Designing a nanobody against a dirigent-like protein

The target is a dirigent-like protein from Streptomycetaceae: MIKAHSRGLGLRAASACAAAAMLAVGLGAATPAVAQDRGHGGHGRGEYTVAVALVEQPPVFGDPNSMKPGDVLLFEEPAVDPGDGHQIGDSLTRVQLLEGGSYLLDCTVRLADGNLVFSGGEEFAHMEHSTFAVTGGTERFSGAHGQVDITLTTINGAASDLLTFHLRR

The starting nanobody, numbered sequentially along its chain: QVKLEESGGGLVQAGRSLRLSCAASEHLDSLNMMGWFRQAPGKERESVAVILISSDITSYADSVKGRFTISRDNAKKTLYLQMNSLKPEDTAVYYCAARSRTDSSSMSWGQGTQVTVSS

In silico complex, binder last:
């Protein structure tokens, strides 16, 4: 088999989540930040992690192949369990392009037991690993805050964004 | 499927400059995005510079801002990376990558060109 060597880890194409519709890719570089979970793995600190994958879809509004500063892309994407790929919810995302290689993002992930909301600005050059502030949640996630790391993955052959929420209550 | 071929790498003293070239098999306007990525020994590949083809908007890794410049020449179907004020930490294999406008689900990658910066 051609290229059956070590693997194409981390070199996968961008997903259509938000920034990904014109972008690409994030790295799991904030492991120190995760390892910085209060310097001790967050034992007994009420910290917890939620992982969700968003399956890439074309935007429902906007043209990712013809973007100018100020332009907006809107996405509706399935949210799936990263381990087995079964759908556990969906997501709504807005991406707005800025001059200078940055963009603004808002995303709501809607799960059966509550929503998680994150937002912020990021750079296209961070496409292999993006980080955003968790601005809130509903129901089970009411009062949640922290950050989300977004990296690329593939779920059952479909390009996806892996969202790793690092939360506190 | 666009084919990409990098050139211009080599051994260079710190403080000096190099220009990398990436020749594409298609007109660049058929692409959505192009970029330069690098991988140093024992490290994960990282993005260095990205250009959105339709708008010429560029983005750079923090470690290279002000020193590296991405540019393109449509007539020559070529993407460039001008690397100034090179440092030993810029030592890596540099890859060119592109995403097609019509098949945006995957990136095409070049074979890479070695850049080694000696102190």
């Amino acid at each position: 088999m051609i290229k059956a060597h070590s693997r194409g880890l981390g070199l996968r194409a961008a997903s259509a989540c938000a920034a990904a519709a014109m972008l690409a890719v994030g790295l799991g570089a904030a492991t120190p930040a995760v390892a910085q979970d209060r310097g001790h793995g967050g034992h007994g600190r009420g910290e917890y992690t939620v992982a969700v994958a968003l399956v890439e879809q074309p935007p429902v509004f906007g043209d990712p192949n013809s973007m100018k500063p100020g332009d907006v892309l809107l996405f509706e994407e399935p949210a799936v369990d990263p381990g087995d790929g079964h759908q556990i919810g969906d997501s709504l995302t807005r991406v707005q392009l800025l001059e200078g290689g940055s963009y603004l993002l808002d995303c709501t992930v809607r799960l059966a037991d509550g929503n998680l909301v994150f937002s912020g600005g990021e750079e296209f050059a961070h496409m292999e690993h993006s980080t955003f502030a968790v601005t809130g949640g509903t129901e089970r996630f009411s009062g949640a805050h922290g950050q989300v790391d977004i990296t690329l993955t593939t779920i059952n052959g479909a390009a996806s964004d892996l969202l790793t929420f690092h939360l506190r209550r | 499927q666009v084919k990409l071929e990098e050139s211009g790498g080599g051994l260079v003293q710190a403080g000096r400059s190099l220009r990398l070239s990436c020749a594409a098999s298609e007109h660049l306007d058929s692409l959505n995005m192009m970029g330069w990525f690098r991988q140093a020994p024992g490290k994960e590949r990282e993005s260095v510079a990205v250009i959105l083809i339709s708008s010429d908007i560029t983005s750079y890794a923090d470690s290279v801002k002000g020193r590296f410049t991405i540019s393109r020449d449509n007539a020559k179907k070529t993407l460039y990376l001008q690397m100034n004020s090179l440092k030993p930490e810029d030592t890596a294999v540099y890859y060119c990558a592109a995403r097609s406008r019509t098949d945006s689900s995957s990136m095409s990658w070049g074979q890479g060109t070695q850049v080694t910066v000696s102190s």

All structures and binding changes here are computational predictions, not laboratory observations.

We begin with Ile57Phe/Ser104Ala. The binder's Ile57, in CDR2, rests against target Pro69 and Leu97, while Ser104, in CDR3, has no steady partner. Is the binder improved? It appears not; predicted binding worsens greatly, and no reliable complex emerges. The phenyl ring may be too bulky for this spot, though the substitutions cannot be judged separately. We keep the starting design.

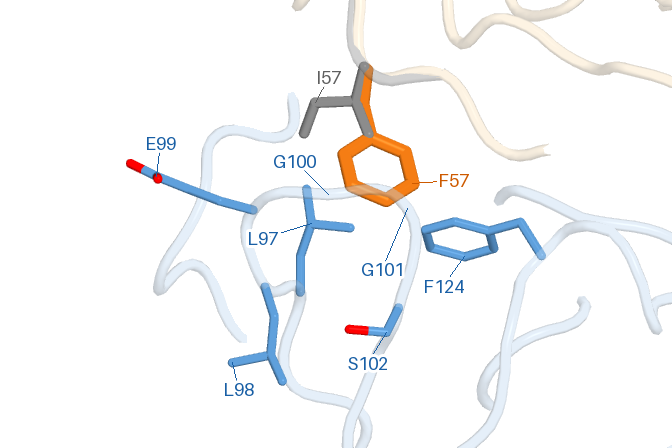
Ile57Phe, laid onto the earlier pose near target Leu97 and Phe124, with the old side chain gray, the new one orange and the target blue. Here and below, any dashes link polar atoms that lie close in one sampled model; the text follows the consensus of the predictions, so the two can differ.

Next is Asn32Arg/Ser104Glu. Asn32, in CDR1, hydrogen-bonds to target Asn65 and the backbone of Pro64; Ser104 is free. Is predicted binding better, worse or the same? Better, and this becomes the working design. Arg32 keeps a hydrogen bond to Asn65 and lies against Pro64, which its longer chain may suit. Glu104 finds no steady partner. The pose also shifts, drawing binder Arg99 off target Ala21 and Met22, so the credit is uncertain.

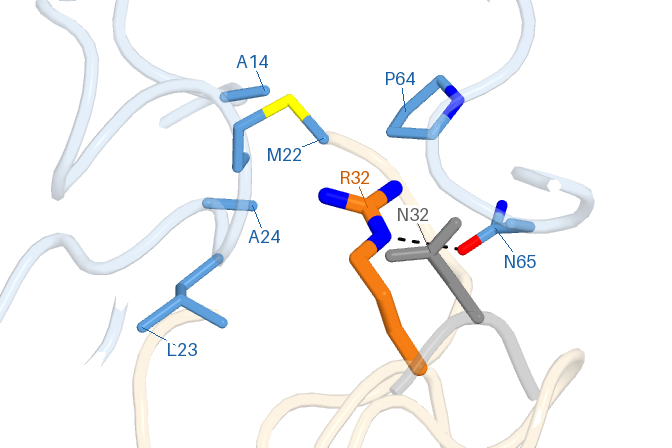
Asn32Arg beside target Pro64 and Asn65.

Arg32Phe/Ile57Val changes the binder's contacts with Pro64 and Asn65, and with Pro69 and Leu97. Does it weaken the working design? Yes, predicted binding is far weaker, with no dependable docking. Phenylalanine's side chain cannot hydrogen-bond to Asn65, and valine offers less hydrophobic surface than isoleucine. Either could be responsible.

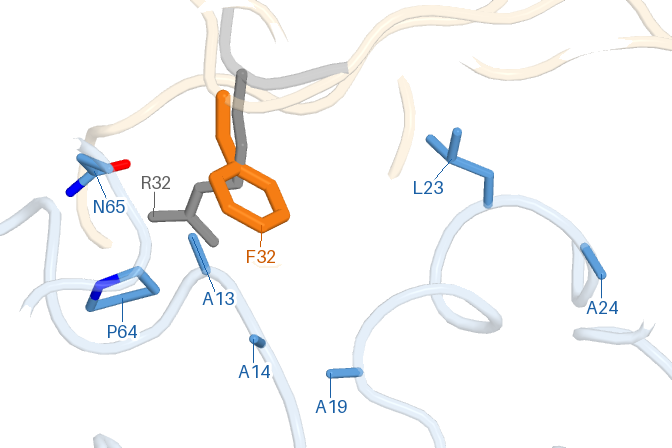
Arg32Phe near target Leu23, Pro64 and Asn65.

In CDR3, Arg99 now touches target Ala24, and Ser105 has no lasting contact. Does Arg99Val/Ser105Gly make a better binder? Yes, by prediction it does, and we carry both forward. In a shifted pose, Val99 meets target Leu23 and Gly105 grazes Arg12 and Val25. Valine is a natural neighbor for leucine, and glycine may let the loop settle closer, but neither is tested alone.

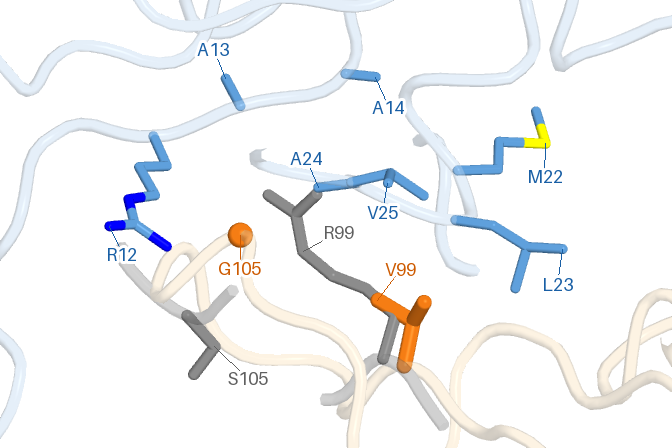
Arg99Val/Ser105Gly near target Arg12, Leu23, Ala24 and Val25.

Take Ile57Pro/Gly105Asn, where Ile57 touches target Pro69, Leu97 and Glu99, and Gly105 skims Arg12 and Val25. Would you call it beneficial, detrimental or neutral? Strongly detrimental, the prediction says. Pro57 only brushes Leu97 and Gly101, and Asn105 meets Leu11. Binder Ser55 and Thr58 gain contacts, but Arg101 loses its backbone hydrogen bond to target Asn65. Proline may distort CDR2 while leaving the hydrophobic patch poorly covered.

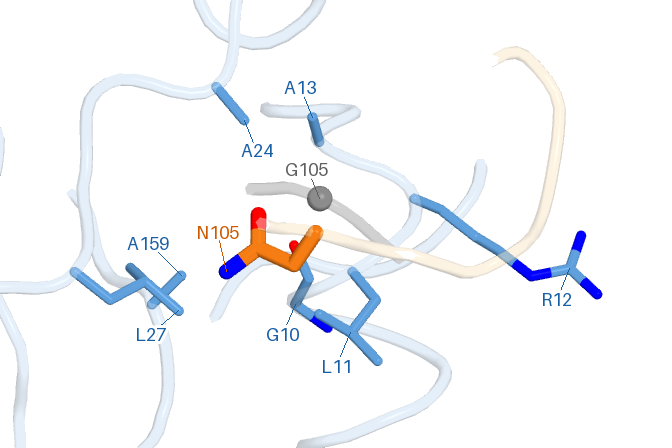
Gly105Asn near target Leu11, Arg12 and Ala24.

Ser54, in CDR2, hydrogen-bonds to the backbone of target Met67, while Ser106, in CDR3, holds nothing steadily. Does Ser54Val/Ser106Asp improve the binder? It appears not; predicted binding hardly changes, and the working design stands. The pose moves, Val54 leans on target Ser66, and Asp106 stays free. The new packing may offset the lost hydrogen bond.

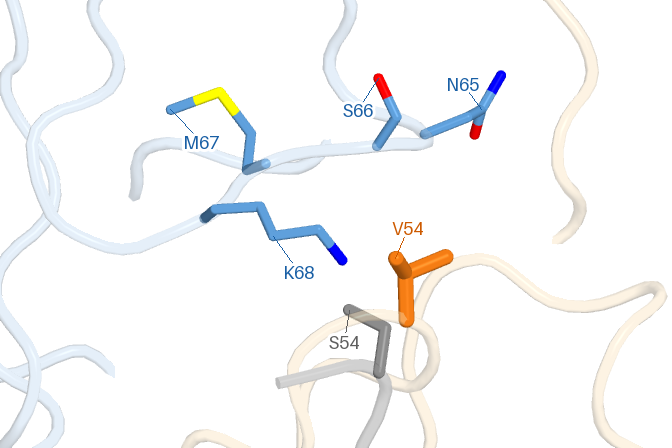
Ser54Val beside target Ser66 and Met67.

Consider Val50Phe/Arg101Leu. Val50, in CDR2, sits against target Phe124 and Met127; Arg101, in CDR3, lies along Asn65 and hydrogen-bonds to it through both side chain and backbone. Better, worse or the same? Far worse in prediction, with no convincing complex. Phenylalanine may crowd a site that fits valine, and leucine puts a nonpolar side chain beside a polar partner.

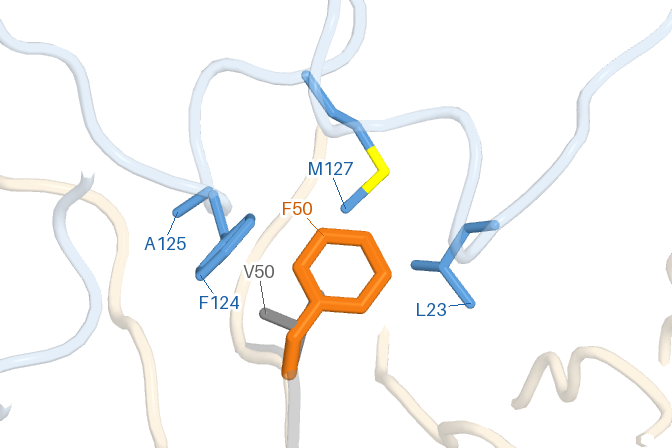
Val50Phe, laid onto the earlier pose near target Phe124 and Met127.

In the working design, Glu104 has come to touch target Gly8, and Gly105 lightly meets Arg12 and Val25. Does Glu104Leu/Gly105Ser weaken binding? Yes, it is predicted to be weaker. Leu104 just reaches Arg12, and Ser105 grazes Gly10, Leu11 and Arg12. The pose shifts, and binder Arg32 gains a hydrogen bond to the backbone of target Ala21. Losing a negative charge near Arg12, or glycine's flexibility, may outweigh that gain.

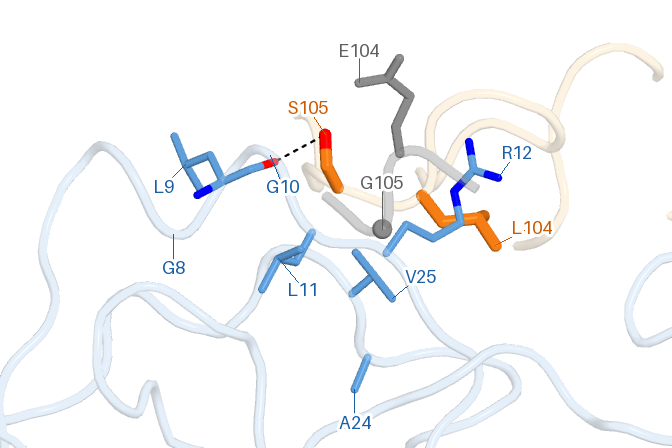
Glu104Leu/Gly105Ser near target Gly8, Leu11 and Arg12.

Now Arg32Gln/Ile57Tyr, with Arg32 on target Pro64 and Asn65, and Ile57 on Pro69, Leu97 and Glu99. Does this make a better binder? No, a far worse one by prediction, lacking any trustworthy placement. Glutamine can hydrogen-bond but is shorter than arginine and uncharged. Tyrosine, like phenylalanine earlier, may be the wrong shape for isoleucine's place.

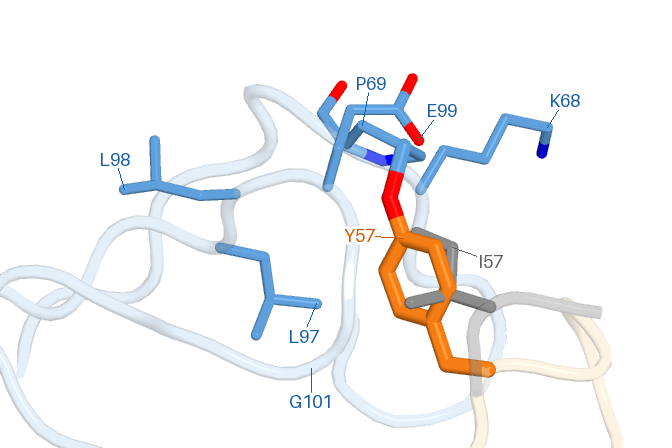
Ile57Tyr near target Pro69, Leu97 and Glu99.

Met33, in CDR1, contacts target Leu23, and Asp103, in CDR3, makes a backbone-to-backbone hydrogen bond with Arg12. Which label fits Met33Phe/Asp103Glu: beneficial, detrimental or neutral? Neutral, as computed, so neither is kept. The pose shifts, Phe33 still meets Leu23, and Glu103 only skims Arg12. Position 33 seems to accept another hydrophobic side chain, and the backbone bond may matter little.

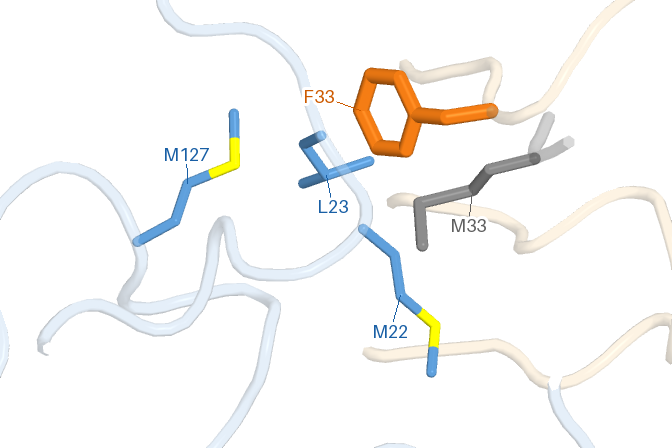
Met33Phe near target Met22, Leu23 and Met127.

Binder Met33 and Val99 both touch target Leu23. Is the binder improved by Met33Leu/Val99Arg? It appears not; predicted binding is about the same, and the working design stays. Leu33 keeps Leu23, while Arg99 meets Ala14 in an altered pose. Since arginine returns at no evident cost, the earlier gain may owe more to Gly105 than to Val99, though Leu33 clouds the comparison.

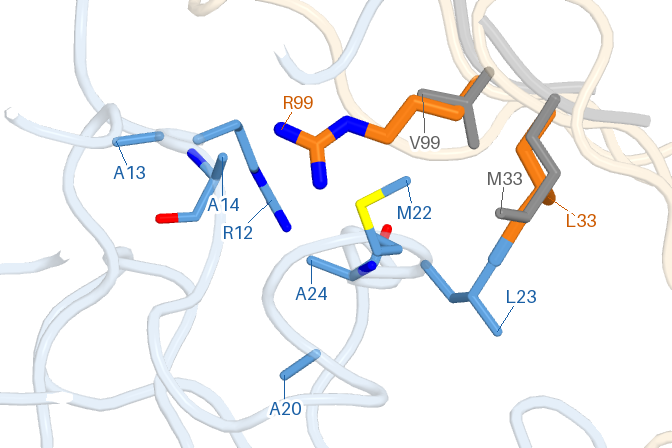
Met33Leu/Val99Arg near target Ala14, Met22 and Leu23.

Arg32Glu/Ser55Gly reverses the charge beside target Pro64 and Asn65 and removes a CDR2 hydroxyl bonded to the backbone of Met67. Is the result better, worse or the same? Much worse, as modelled. The pose changes, with Glu32 turning to the target stretch from Gly10 to Ala13 and Gly55 scarcely reaching Met67. Binder Ser54 gains hydrogen bonds, but Leu52 loses target Leu97, Ile57 loses Pro69, and Arg101 loses its backbone bond to Asn65. The new polar contacts apparently cannot replace the old arrangement.

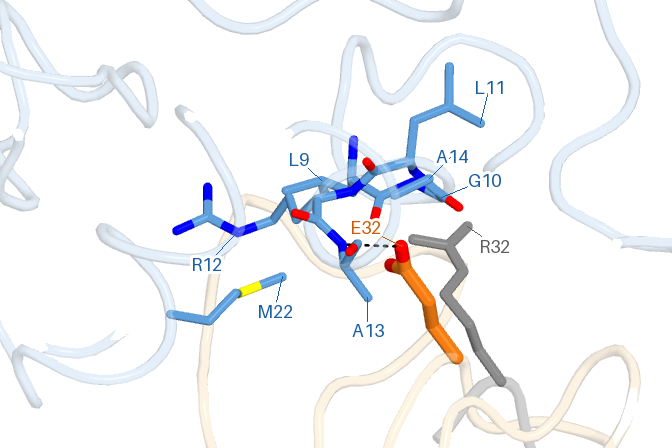
Arg32Glu near target Gly10, Leu11, Arg12 and Ala13.

Arg101 hydrogen-bonds to target Asn65 and lies along it, while Met107, also in CDR3, just brushes Ala24. Does Arg101Gln/Met107Ser make a weaker binder? No, a stronger one is predicted, and it becomes the working design. As the pose adjusts, Gln101 keeps the packing and its own backbone's bond to Asn65, though the side-chain bond goes. Ser107 has no steady partner. Shedding a charge or a little-used hydrophobic side chain might help, but the contacts do not explain the gain.

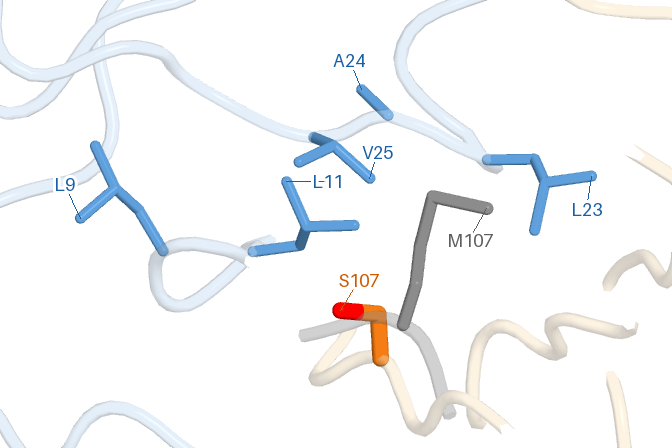
Met107Ser near target Leu23, Ala24 and Val25.

Val50 sits against target Phe124 and Met127, and Gln101 against Asn65. Does Val50Thr/Gln101Leu give a better binder? No, the prediction is far worse and yields no credible complex. Threonine has valine's shape but brings a hydroxyl to a hydrophobic patch. Leu101 also appeared in an earlier large loss, so it could account for both without position 50 being at fault.

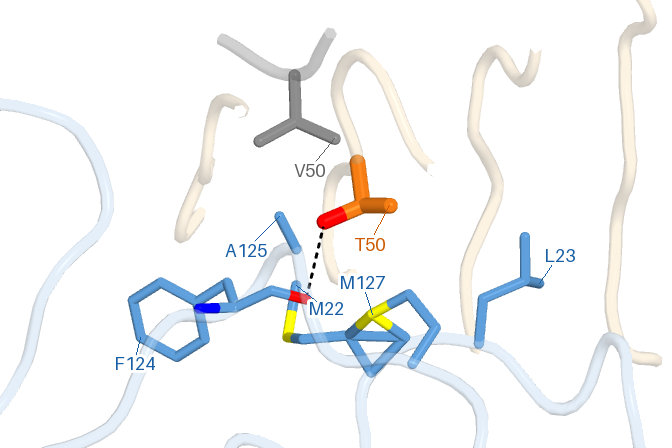
Val50Thr near target Phe124 and Met127.

Arg32Lys/Ser54Thr alters the residue holding target Pro64 and Asn65, and the one bonded to Met67. Beneficial, detrimental or neutral? Strongly detrimental, by prediction. In a shifted pose, Lys32 still bonds to Asn65 but leaves Pro64 for Met22, and Thr54 rests on Ser66 without the Met67 bond. Valine made that same trade at 54 in a neutral design, so suspicion falls on lysine: positive charge alone seems insufficient.

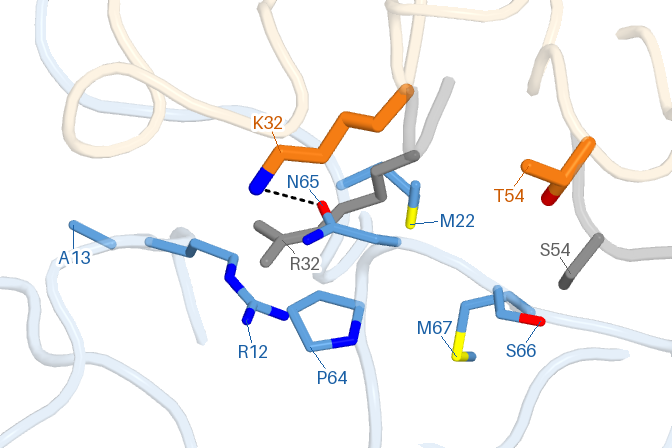
Arg32Lys/Ser54Thr near target Met22, Pro64, Asn65, Ser66 and Met67.

The best design overall carries Asn32Arg/Arg99Val/Arg101Gln/Ser104Glu/Ser105Gly/Met107Ser. It is predicted to bind far better than the start, with moderate confidence in its interface: QVKLEESGGGLVQAGRSLRLSCAASEHLDSLRMMGWFRQAPGKERESVAVILISSDITSYADSVKGRFTISRDNAKKTLYLQMNSLKPEDTAVYYCAAVSQTDEGSSSWGQGTQVTVSS

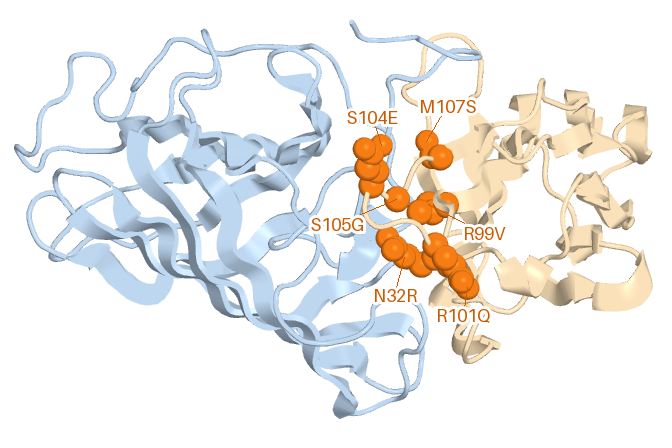
The final complex, with the target pale blue, the binder pale orange and side chains that differ from the start as orange spheres.

What does this target want? Remembering that substitutions came in pairs, the predictions favor a hydrophobic CDR2: Val50, Leu52 and Ile57 over target Pro69, Leu97, Phe124 and Met127. Around it, binder Ser54 and Ser55 bond to the backbone of target Met67, and Ser59 to that of Gly101 and Ala125. The framework contributes too, with Phe37 against target Met127 and Glu128, Arg45 in a salt bridge to Glu128, Ser47 bonded to Ala125, and Trp109 on Val25.

At the target's Pro64 and Asn65, the predictions favor arginine at binder position 32 and a long polar side chain at 101, with glutamine in the best design. Position 33 suits methionine, leucine or phenylalanine against Leu23, and 54 and 99 allow some variety. In CDR3, the favored design has Glu104, Gly105 and Ser107. The changes to avoid are those that accompanied large predicted losses: replacing Arg32, Val50 or Ile57, removing the hydroxyl at 55, or putting leucine at 101.